A glutamate on one strand of the target, a bacterial DUF2383 domain-containing protein, lies at the heart of this site, with a lysine-bearing loop nearby. The binder is an antibody Fv. All structures and changes in binding described here are computed, not measured.

Target: MEPLTKDLLAAAERQWEAHGSDSYNLTLQVEAARMEKVVYDMVVRSGKIAAMKRNGQDIPPEHAEDYSISGLFHLLRQELRLMEKGADGTPDALAEVFARFDPQTGRLDRYRRTTIKNRFLRLQVLKYEVGATASND

Starting binder: VH: QVQLKESGPGLVAPSQSLSITCTVSGFSLTYYSINWVRQPPGKGLEWLGMIGKNGYTSYNSALKSRLSISKDNSKSQVFLKMNSLHTDDTARYYCARLFDSERVYWGQGTTLTVSS VL: DIQMTQSPASLSASVGETVTITCRASGNINKRLAWYQQKQGKSPQLLVYYASSLADGVPSRFSGSGSGTQYSLKINSLQPEDFGSYYCQHFYDTPFTFGGGTKLEIK

In silico complex, binder last:
Amino acid sequence: MEPLTKDLLAAAERQWEAHGSDSYNLTLQVEAARMEKVVYDMVVRSGKIAAMKRNGQDIPPEHAEDYSISGLFHLLRQELRLMEKGADGTPDALAEVFARFDPQTGRLDRYRRTTIKNRFLRLQVLKYEVGATASND
Amino acid sequence: QVQLKESGPGLVAPSQSLSITCTVSGFSLTYYSINWVRQPPGKGLEWLGMIGKNGYTSYNSALKSRLSISKDNSKSQVFLKMNSLHTDDTARYYCARLFDSERVYWGQGTTLTVSS
Amino acid sequence: DIQMTQSPASLSASVGETVTITCRASGNINKRLAWYQQKQGKSPQLLVYYASSLADGVPSRFSGSGSGTQYSLKINSLQPEDFGSYYCQHFYDTPFTFGGGTKLEIK
């Protein structure tokens, strides 16, 4: 993983716009302090989340963050914005952030924020499949 | 390929000031904080302070009136200044890229002797 | 400020023994703790981060544990190369204080 910068994020997003898909299945693991690890399974069609599971349980997509690939780009931009404007001595100002993007598509693969006061965040794509249909397992 | 190297005066008289430079390579000071740590001969590690990626500084509470940390991102250098030296400040001084993460990096350290 | 109380200050053990070193924090540090090994004349080297995660290349005979204010480093089947000093450090908030250290001597 590399330090996340505005330039790295912009380059990855341009690559996603050029080589990505608007229809895919995505499994994302989310870890944060003081919270149980959560795994989301998402079916994305025409750029929108059509179906979503949280730890294997179906949920309406509006009951969670937009964790589509486009939503993850928005989330990372917000992370950088918060760090830039963070007050001295706060978790935002002291955060060190890293990401890895898939070199073929530009999608997020992994993100980590490490900081003080146990305010860490980890995002990891466990699975990404282009053109898959919604799962009814 | 990540390296940190301390350079300092070696020997300083009491009441004078210490200035030590940490030169880093293989990473940018704009994304990582740098910590200063010292170790008196035969004794334990003592955290002196840090400078964050955005220039925020924090210091050891017992020493903060005598310490100043600054950096020059374009030169990949971090500076430790300590005023009003006494013989108890004799130690090996390290700069380090530390956080609670899978990869940390220490410089080799530079020895400071405070003696008449 | 959070203070780290490390024990024992020194320890003598034989090759093949199991030893445990402890650190107690004066306040909850939420597993934000690292363990370092320092061989004489060398810089410290990371053994464990986030209380229990082994750093790359560290032998599996090392393990870290703990939560809240109580943390331990365990060395199973002590080897001659494990001689040296050991330190804990917390990263919950600044100042990032160290424990007092443990000098491990091999009999």
């Amino acid at each position: 993983m590399e330090p996340l910068t505005k330039d790295l994020l912009a380059a990855a997003e341009r690559q996603w716009e050029a080589h990505g898909s608007d229809s895919y299945n995505l499994t994302l693991q989310v870890e944060a302090a003081r919270m149980e690890k959560v795994v989301y399974d998402m079916v994305v069609r025409s750029g929108k989340i059509a179906a979503m599971k949280r730890n294997g349980q179906d949920i309406p997509p509006e009951h969670a963050e937009d964790y589509s690939i486009s939503g993850l780009f928005h989330l990372l931009r917000q992370e950088l914005r918060l760090m830039e404007k963070g007050a001295d001595g706060t978790p935002d100002a002291l955060a060190e952030v890293f990401a890895r993007f898939d070199p073929q598509t530009g999608r997020l693969d992994r993100y980590r924020r490490t900081t003080i006061k146990n305010r860490f965040l980890r995002l990891q794509v466990l699975k990404y499949e282009v053109g898959a249909t919604a799962s009814n397992d | 390929q990540v390296q940190l190297k301390e350079s300092g005066p070696g020997l300083v008289a009491p009441s004078q000031s210490l200035s030590i430079t940490c030169t880093v390579s293989g990473f940018s000071l704009t994304y990582y904080s740098i910590n200063w740590v010292r170790q008196p001969p035969g004794k334990g590690l003592e955290w002196l302070g840090m400078i964050g990626k955005n220039g925020y500084t924090s210091y050891n509470s017992a020493l903060k009136s005598r310490l100043s940390i600054s950096k020059d991102n374009s030169k990949s250098q971090v500076f430790l200044k300590m005023n009003s030296l006494h013989t108890d400040d004799t130690a090996r001084y390290y700069c380090a890229r530390l956080f609670d993460s899978e990869r940390v990096y220490w410089g080799q350290g530079t020895t400071l002797t405070v003696s008449s | 400020d959070i203070q780290m109380t490390q024990s024992p200050a020194s320890l003598s053990a034989s090759v093949g023994e199991t030893v445990t070193i402890t650190c107690r924090a004066s306040g909850n540090i939420n597993k934000r703790l690292a363990w370092y090994q320092q061989k004489q004349g060398k810089s410290p080297q990371l053994l464990v981060y986030y209380a229990s995660s082994l750093a790359d290349g560290v032998p599996s005979r090392f393990s870290g544990s703990g939560s809240g204010t109580q943390y331990s480093l365990k060395i199973n089947s002590l080897q001659p190369e494990d001689f040296g000093s050991y330190y804990c450090q917390h990263f919950y908030d600044t100042p990032f204080t160290f424990g007092g250290g443990t000098k491990l001597e091999i009999k």

Numbering is sequential along each chain. HC and LC mark the binder's heavy and light chains, and unmarked residues, such as that glutamate, E96, are the target's. Each variant is compared with the parent, the best design so far.

## HC S33E

Is a gain, a loss or no change predicted from HC S33E?

Result: A large loss. In CDR-H1, the serine hydrogen-bonds to E96 through both backbone and side chain. The variant has no reliable pose, plausibly because a longer, negative side chain crowds and repels E96.

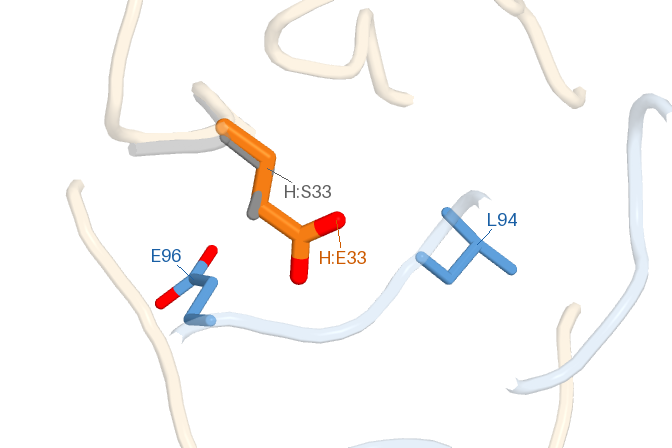
HC S33E on the parent's pose near L94 and E96, with the old side chain gray, the new orange and target residues blue. Throughout, dashed lines are the polar contacts of just the one model drawn; the discussion ignores those that don't recur across predictions.

## LC D93V

Should LC D93V bind better or worse than the parent?

Result: Far worse, by prediction. This CDR-L3 aspartate packs against K117 and forms a salt bridge with it. With valine, no convincing pose emerges, suggesting that a branched hydrocarbon is a poor partner for the lysine.

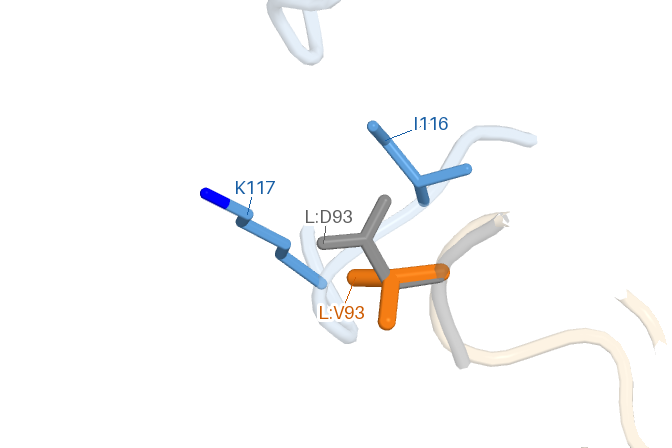
LC D93V on the parent's pose, near I116 and K117.

## LC F91Y

Does LC F91Y leave predicted binding unchanged?

Result: No, it drops sharply. The CDR-L3 phenylalanine only grazes I116, yet adding a hydroxyl leaves the pose uncertain. The contacts do not explain this.

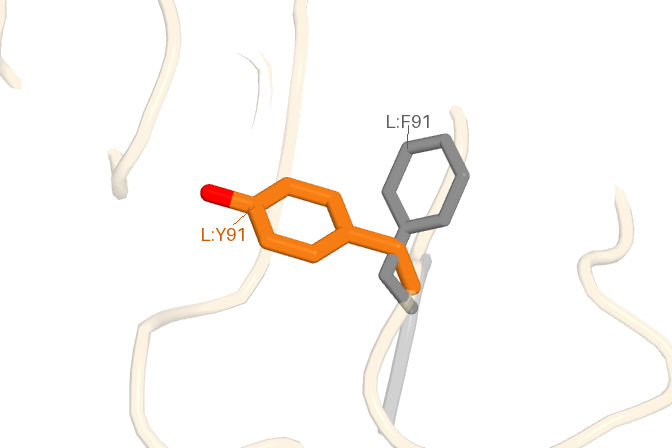
LC F91Y on the parent's pose, with no target residue close enough to draw.

## HC E102N and LC Y50I

Better, worse or a tie for HC E102N with LC Y50I?

Result: A predicted tie, so the parent stays. In CDR-H3, asparagine gives up the glutamate's salt bridge with R112. In CDR-L2, isoleucine brushes R122 where tyrosine brushed F120. Either both swaps matter little or their effects cancel.

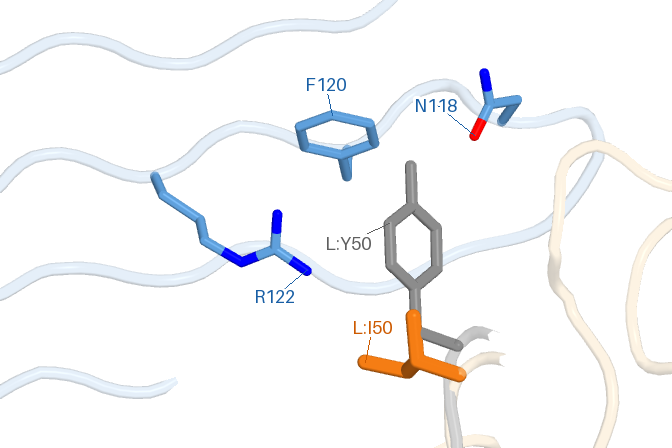
LC Y50I near N118, F120 and R122.

## HC S101Q

Is HC S101Q worth making?

Result: Probably, as a gain is predicted. Neither side chain holds a steady target contact, so the effect seems indirect, perhaps a resettling of CDR-H3. HC D100 gains a salt bridge with R112, HC E102 packs against that arginine, and HC N54 hydrogen-bonds to the A93 backbone, while HC M50 leaves L94. This variant becomes the parent.

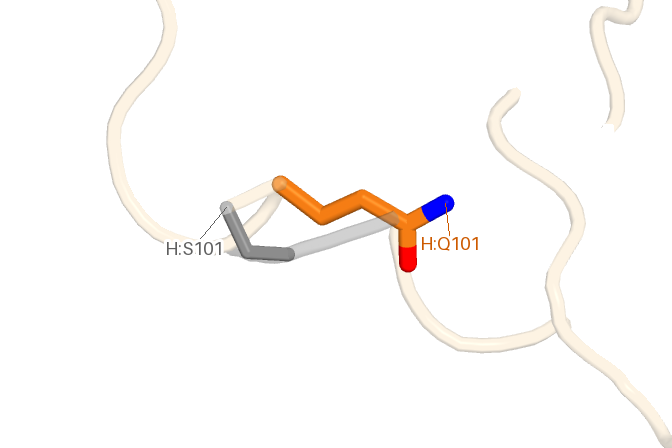
HC S101Q, with no target residue close enough to draw.

## LC N30Y and LC Y92E

For tighter binding, is LC N30Y with LC Y92E worth synthesizing?

Result: No, it is expected to bind worse. In the parent, both positions rest against N118, and LC Y92 also packs against K117 and shares a backbone hydrogen bond with it. The variant docks differently: LC Y30 meets H74, and LC E92 bonds to Q78 and pairs with R81. Neither swap can be blamed alone.

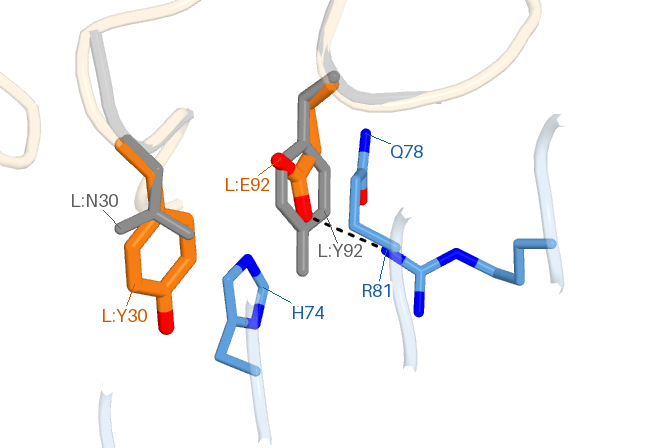
LC Y92E and LC N30Y near H74, Q78 and R81, with the old binder laid onto the new pose.

## HC D100S

Does HC D100S bring a gain, a loss or no change?

Result: A predicted loss. Serine keeps this CDR-H3 position's packing against F98 and adds a hydrogen bond to E96, but loses the R112 salt bridge. HC E102 also stops packing against R112. A neutral hydrogen bond apparently cannot replace the charge pair.

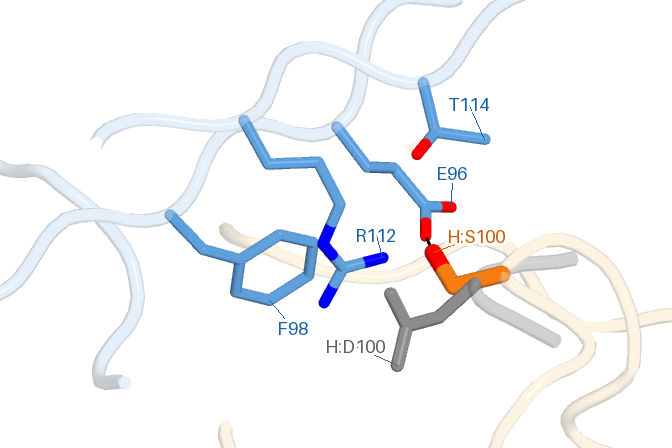
HC D100S near E96, F98, R112 and T114.

## HC Y32K

Would HC Y32K bind better or worse than the parent?

Result: Far worse in the model, with no dependable pose. The CDR-H1 tyrosine lies against P3 and F98, a nonpolar patch that probably suits its ring better than a flexible, charged lysine.

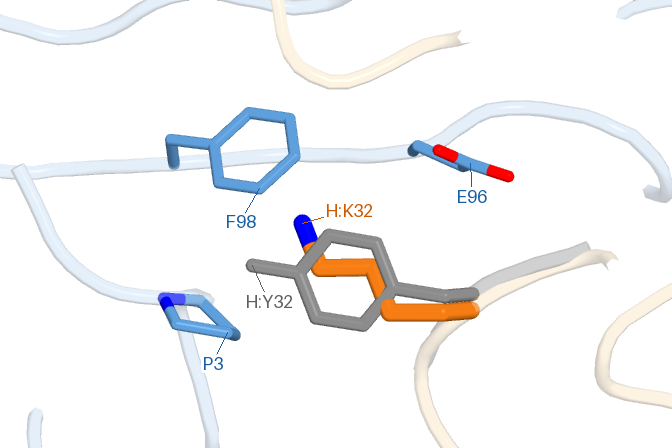
HC Y32K on the parent's pose, near P3, E96 and F98.

## HC D100A

Is binding expected to hold steady with HC D100A?

Result: No, it goes down. Alanine still touches F98 but cannot pair with R112, and light-chain hydrogen bonds to T114 and T115 disappear. As with serine, the missing negative charge is the likely cause.

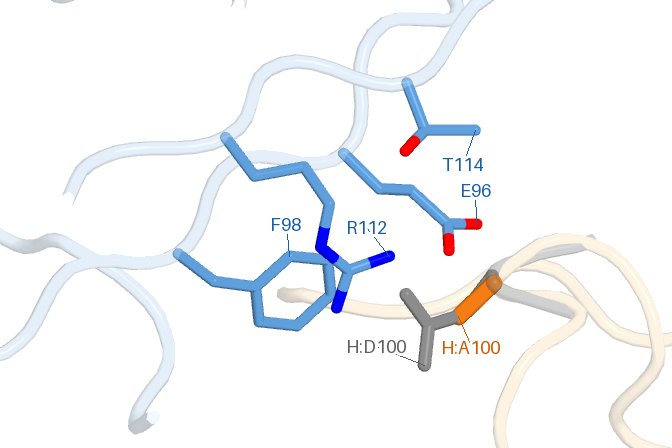
HC D100A near E96, F98, R112 and T114.

## LC N30L

How would you tag LC N30L: better, worse or tie?

Result: A computed tie, and the swap is not kept. Leucine packs against N118 as asparagine does, although HC N54 loses its bond to A93. This CDR-L1 position seems not to need an amide.

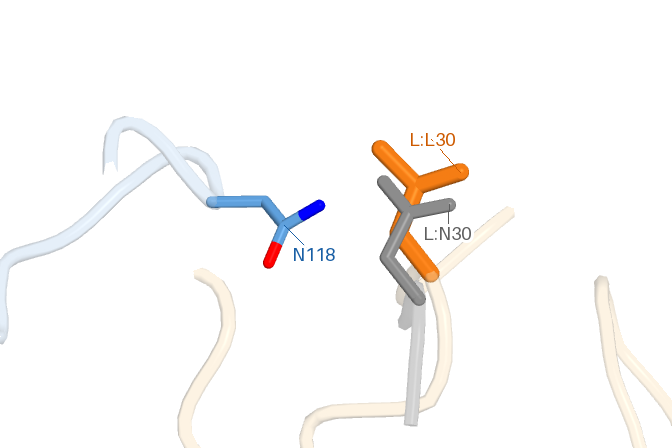
LC N30L beside N118.

## HC Y32W and LC Y92W

What about HC Y32W with LC Y92W: worth it?

Result: Probably not, as a steep fall is predicted. Each tryptophan keeps its tyrosine's contacts, with P3 and F98 for HC and with K117 and N118 for LC. However, LC Y50 and LC R32 lose hydrogen bonds to T114 and T115, the arginine now meeting N118 and F120. Extra bulk may disturb the fit, though which ring is responsible is unclear.

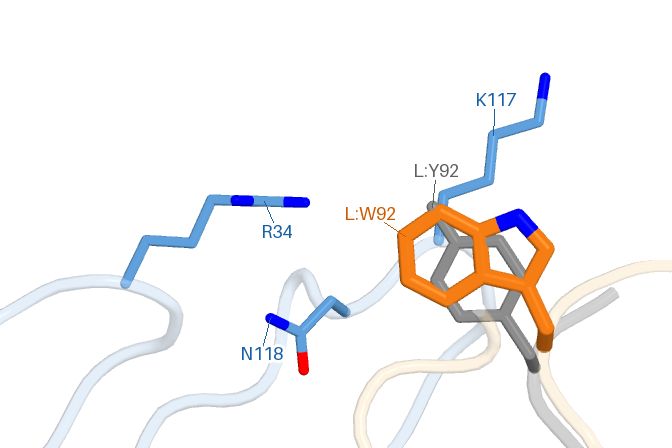
LC Y92W near R34, K117 and N118.

## HC F99L and LC N30Y

If affinity is the goal, should you make HC F99L with LC N30Y?

Result: Yes, it is predicted to bind better. In CDR-H3, phenylalanine spans E96, T114, T115 and I116, whereas leucine packs only against E96. LC Y30 keeps the N118 contact and reaches R34. The smaller leucine may ease crowding, or the tyrosine may add useful surface; this pairing cannot separate them. Both swaps pass into the new parent.

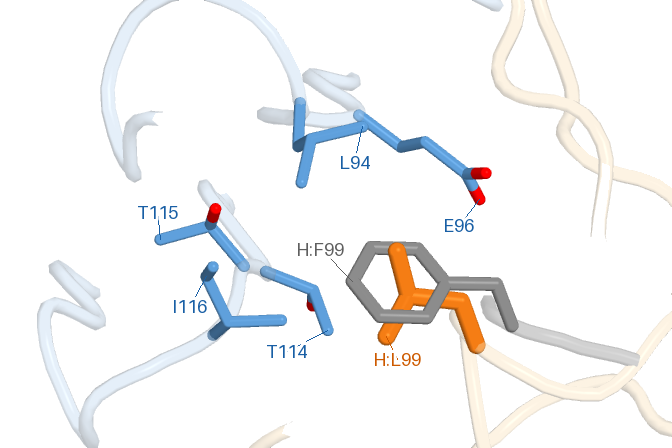
HC F99L near E96, T114, T115 and I116.

## HC D100N and LC D93T

Gain, loss or no change from HC D100N with LC D93T?

Result: A large predicted loss. The new side chains still pack against F98 and K117 respectively, but the salt bridges with R112 and K117 vanish and the pose shifts. This fits the earlier losses at both positions, without showing each swap's share.

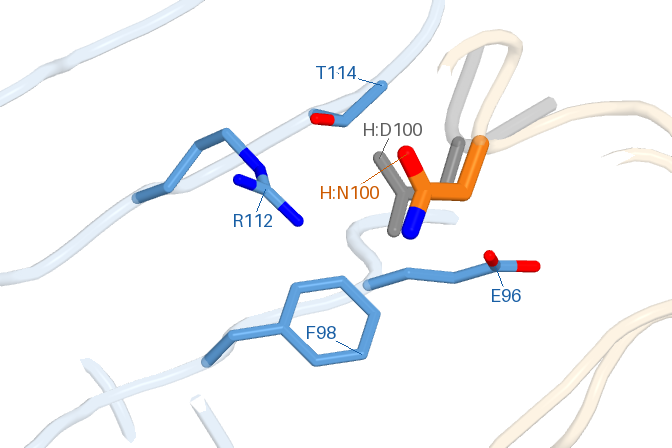
HC D100N near E96, F98, R112 and T114.

## LC Y92F

Should LC Y92F bind better or worse than the parent?

Result: Neither; the prediction is about the same, and tyrosine stays. Phenylalanine preserves the backbone bond with K117 and the packing against K117 and N118, so the hydroxyl appears dispensable.

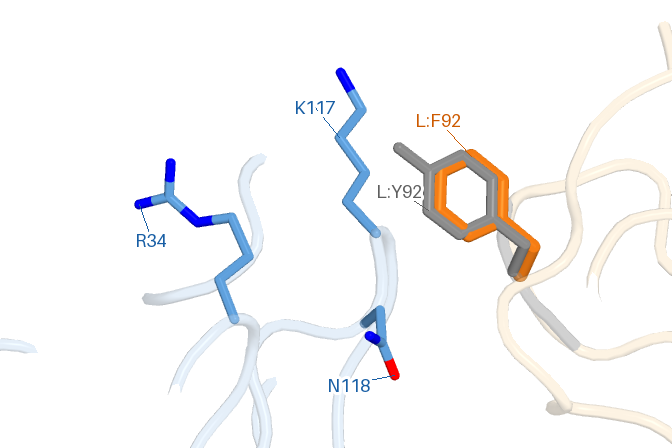
LC Y92F near R34, K117 and N118.

## LC R32Q

Does LC R32Q leave binding as it is?

Result: No, predicted binding rises. In the parent, this CDR-L1 arginine merely skims T114, T115 and N118. Glutamine hydrogen-bonds to the backbone of T115 and N118 and packs against N118. CDR-H3 also gains backbone hydrogen bonds to E96, R112 and T114. A shorter, neutral amide probably fits this loop more closely. The variant becomes the parent despite losing the salt bridge from LC D93 to K117, so that bridge is apparently not essential.

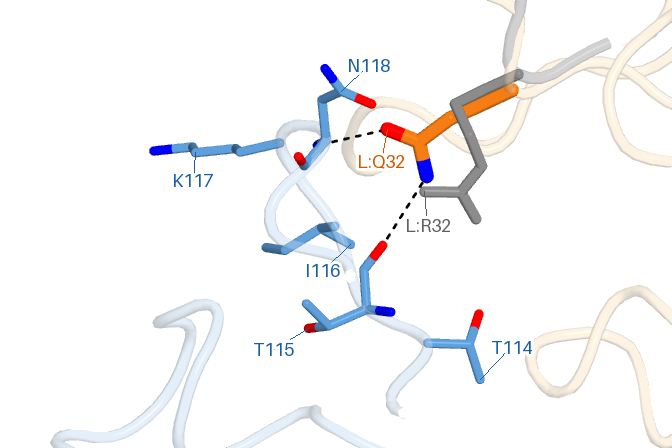
LC R32Q near T114, T115, K117 and N118.

## LC Y30K

Is LC Y30K better, worse or a tie?

Result: Worse, as modelled. Lysine packs against N118 like the tyrosine, but brings a positive charge close to R34, and repulsion is a reasonable explanation. The LC D93 salt bridge returns, while CDR-H3 loses contacts with E96, R110 and T114.

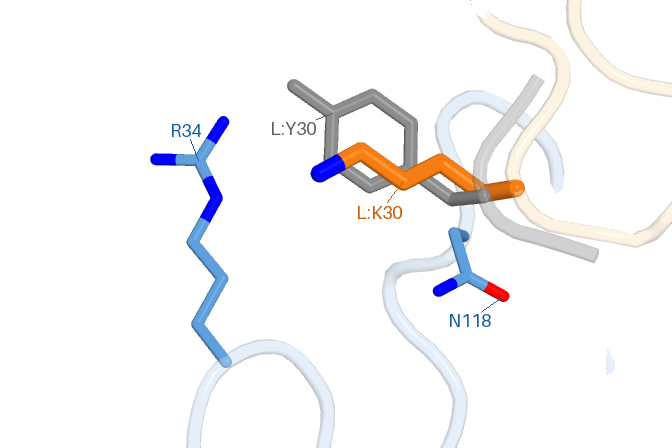
LC Y30K near R34 and N118.

## What the target wants

The best design carries HC F99L, HC S101Q, LC N30Y and LC R32Q. It has a confidently modelled interface and is predicted to bind far better than the start.

Final binder: VH: QVQLKESGPGLVAPSQSLSITCTVSGFSLTYYSINWVRQPPGKGLEWLGMIGKNGYTSYNSALKSRLSISKDNSKSQVFLKMNSLHTDDTARYYCARLLDQERVYWGQGTTLTVSS VL: DIQMTQSPASLSASVGETVTITCRASGNIYKQLAWYQQKQGKSPQLLVYYASSLADGVPSRFSGSGSGTQYSLKINSLQPEDFGSYYCQHFYDTPFTFGGGTKLEIK

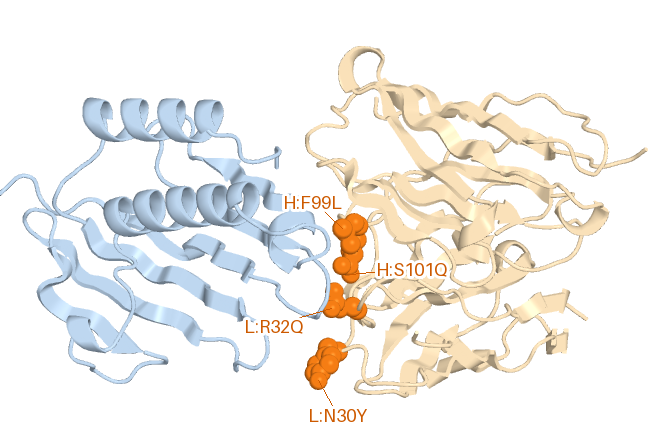
The final complex, with the target pale blue, the binder pale orange and changed side chains as orange spheres.

Along the target's strands, the predictions favor a small hydrogen-bonding residue at HC 33 facing E96, tyrosine at HC 32 against P3 and F98, and a negative charge at HC 100 for R112. Glutamine is preferred to serine at HC 101, where it eventually hydrogen-bonds to T114. Leucine at HC 99 is supported only together with tyrosine at LC 30.

Around the loop from T115 to N118, they favor glutamine at LC 32, tyrosine or phenylalanine at LC 92, an uncharged residue at LC 30, and keeping LC F91 and LC D93.

They disfavor an acid facing E96, lysine near R34 or the P3 and F98 patch, neutral replacements for either aspartate, and enlarging both HC Y32 and LC Y92 to tryptophan.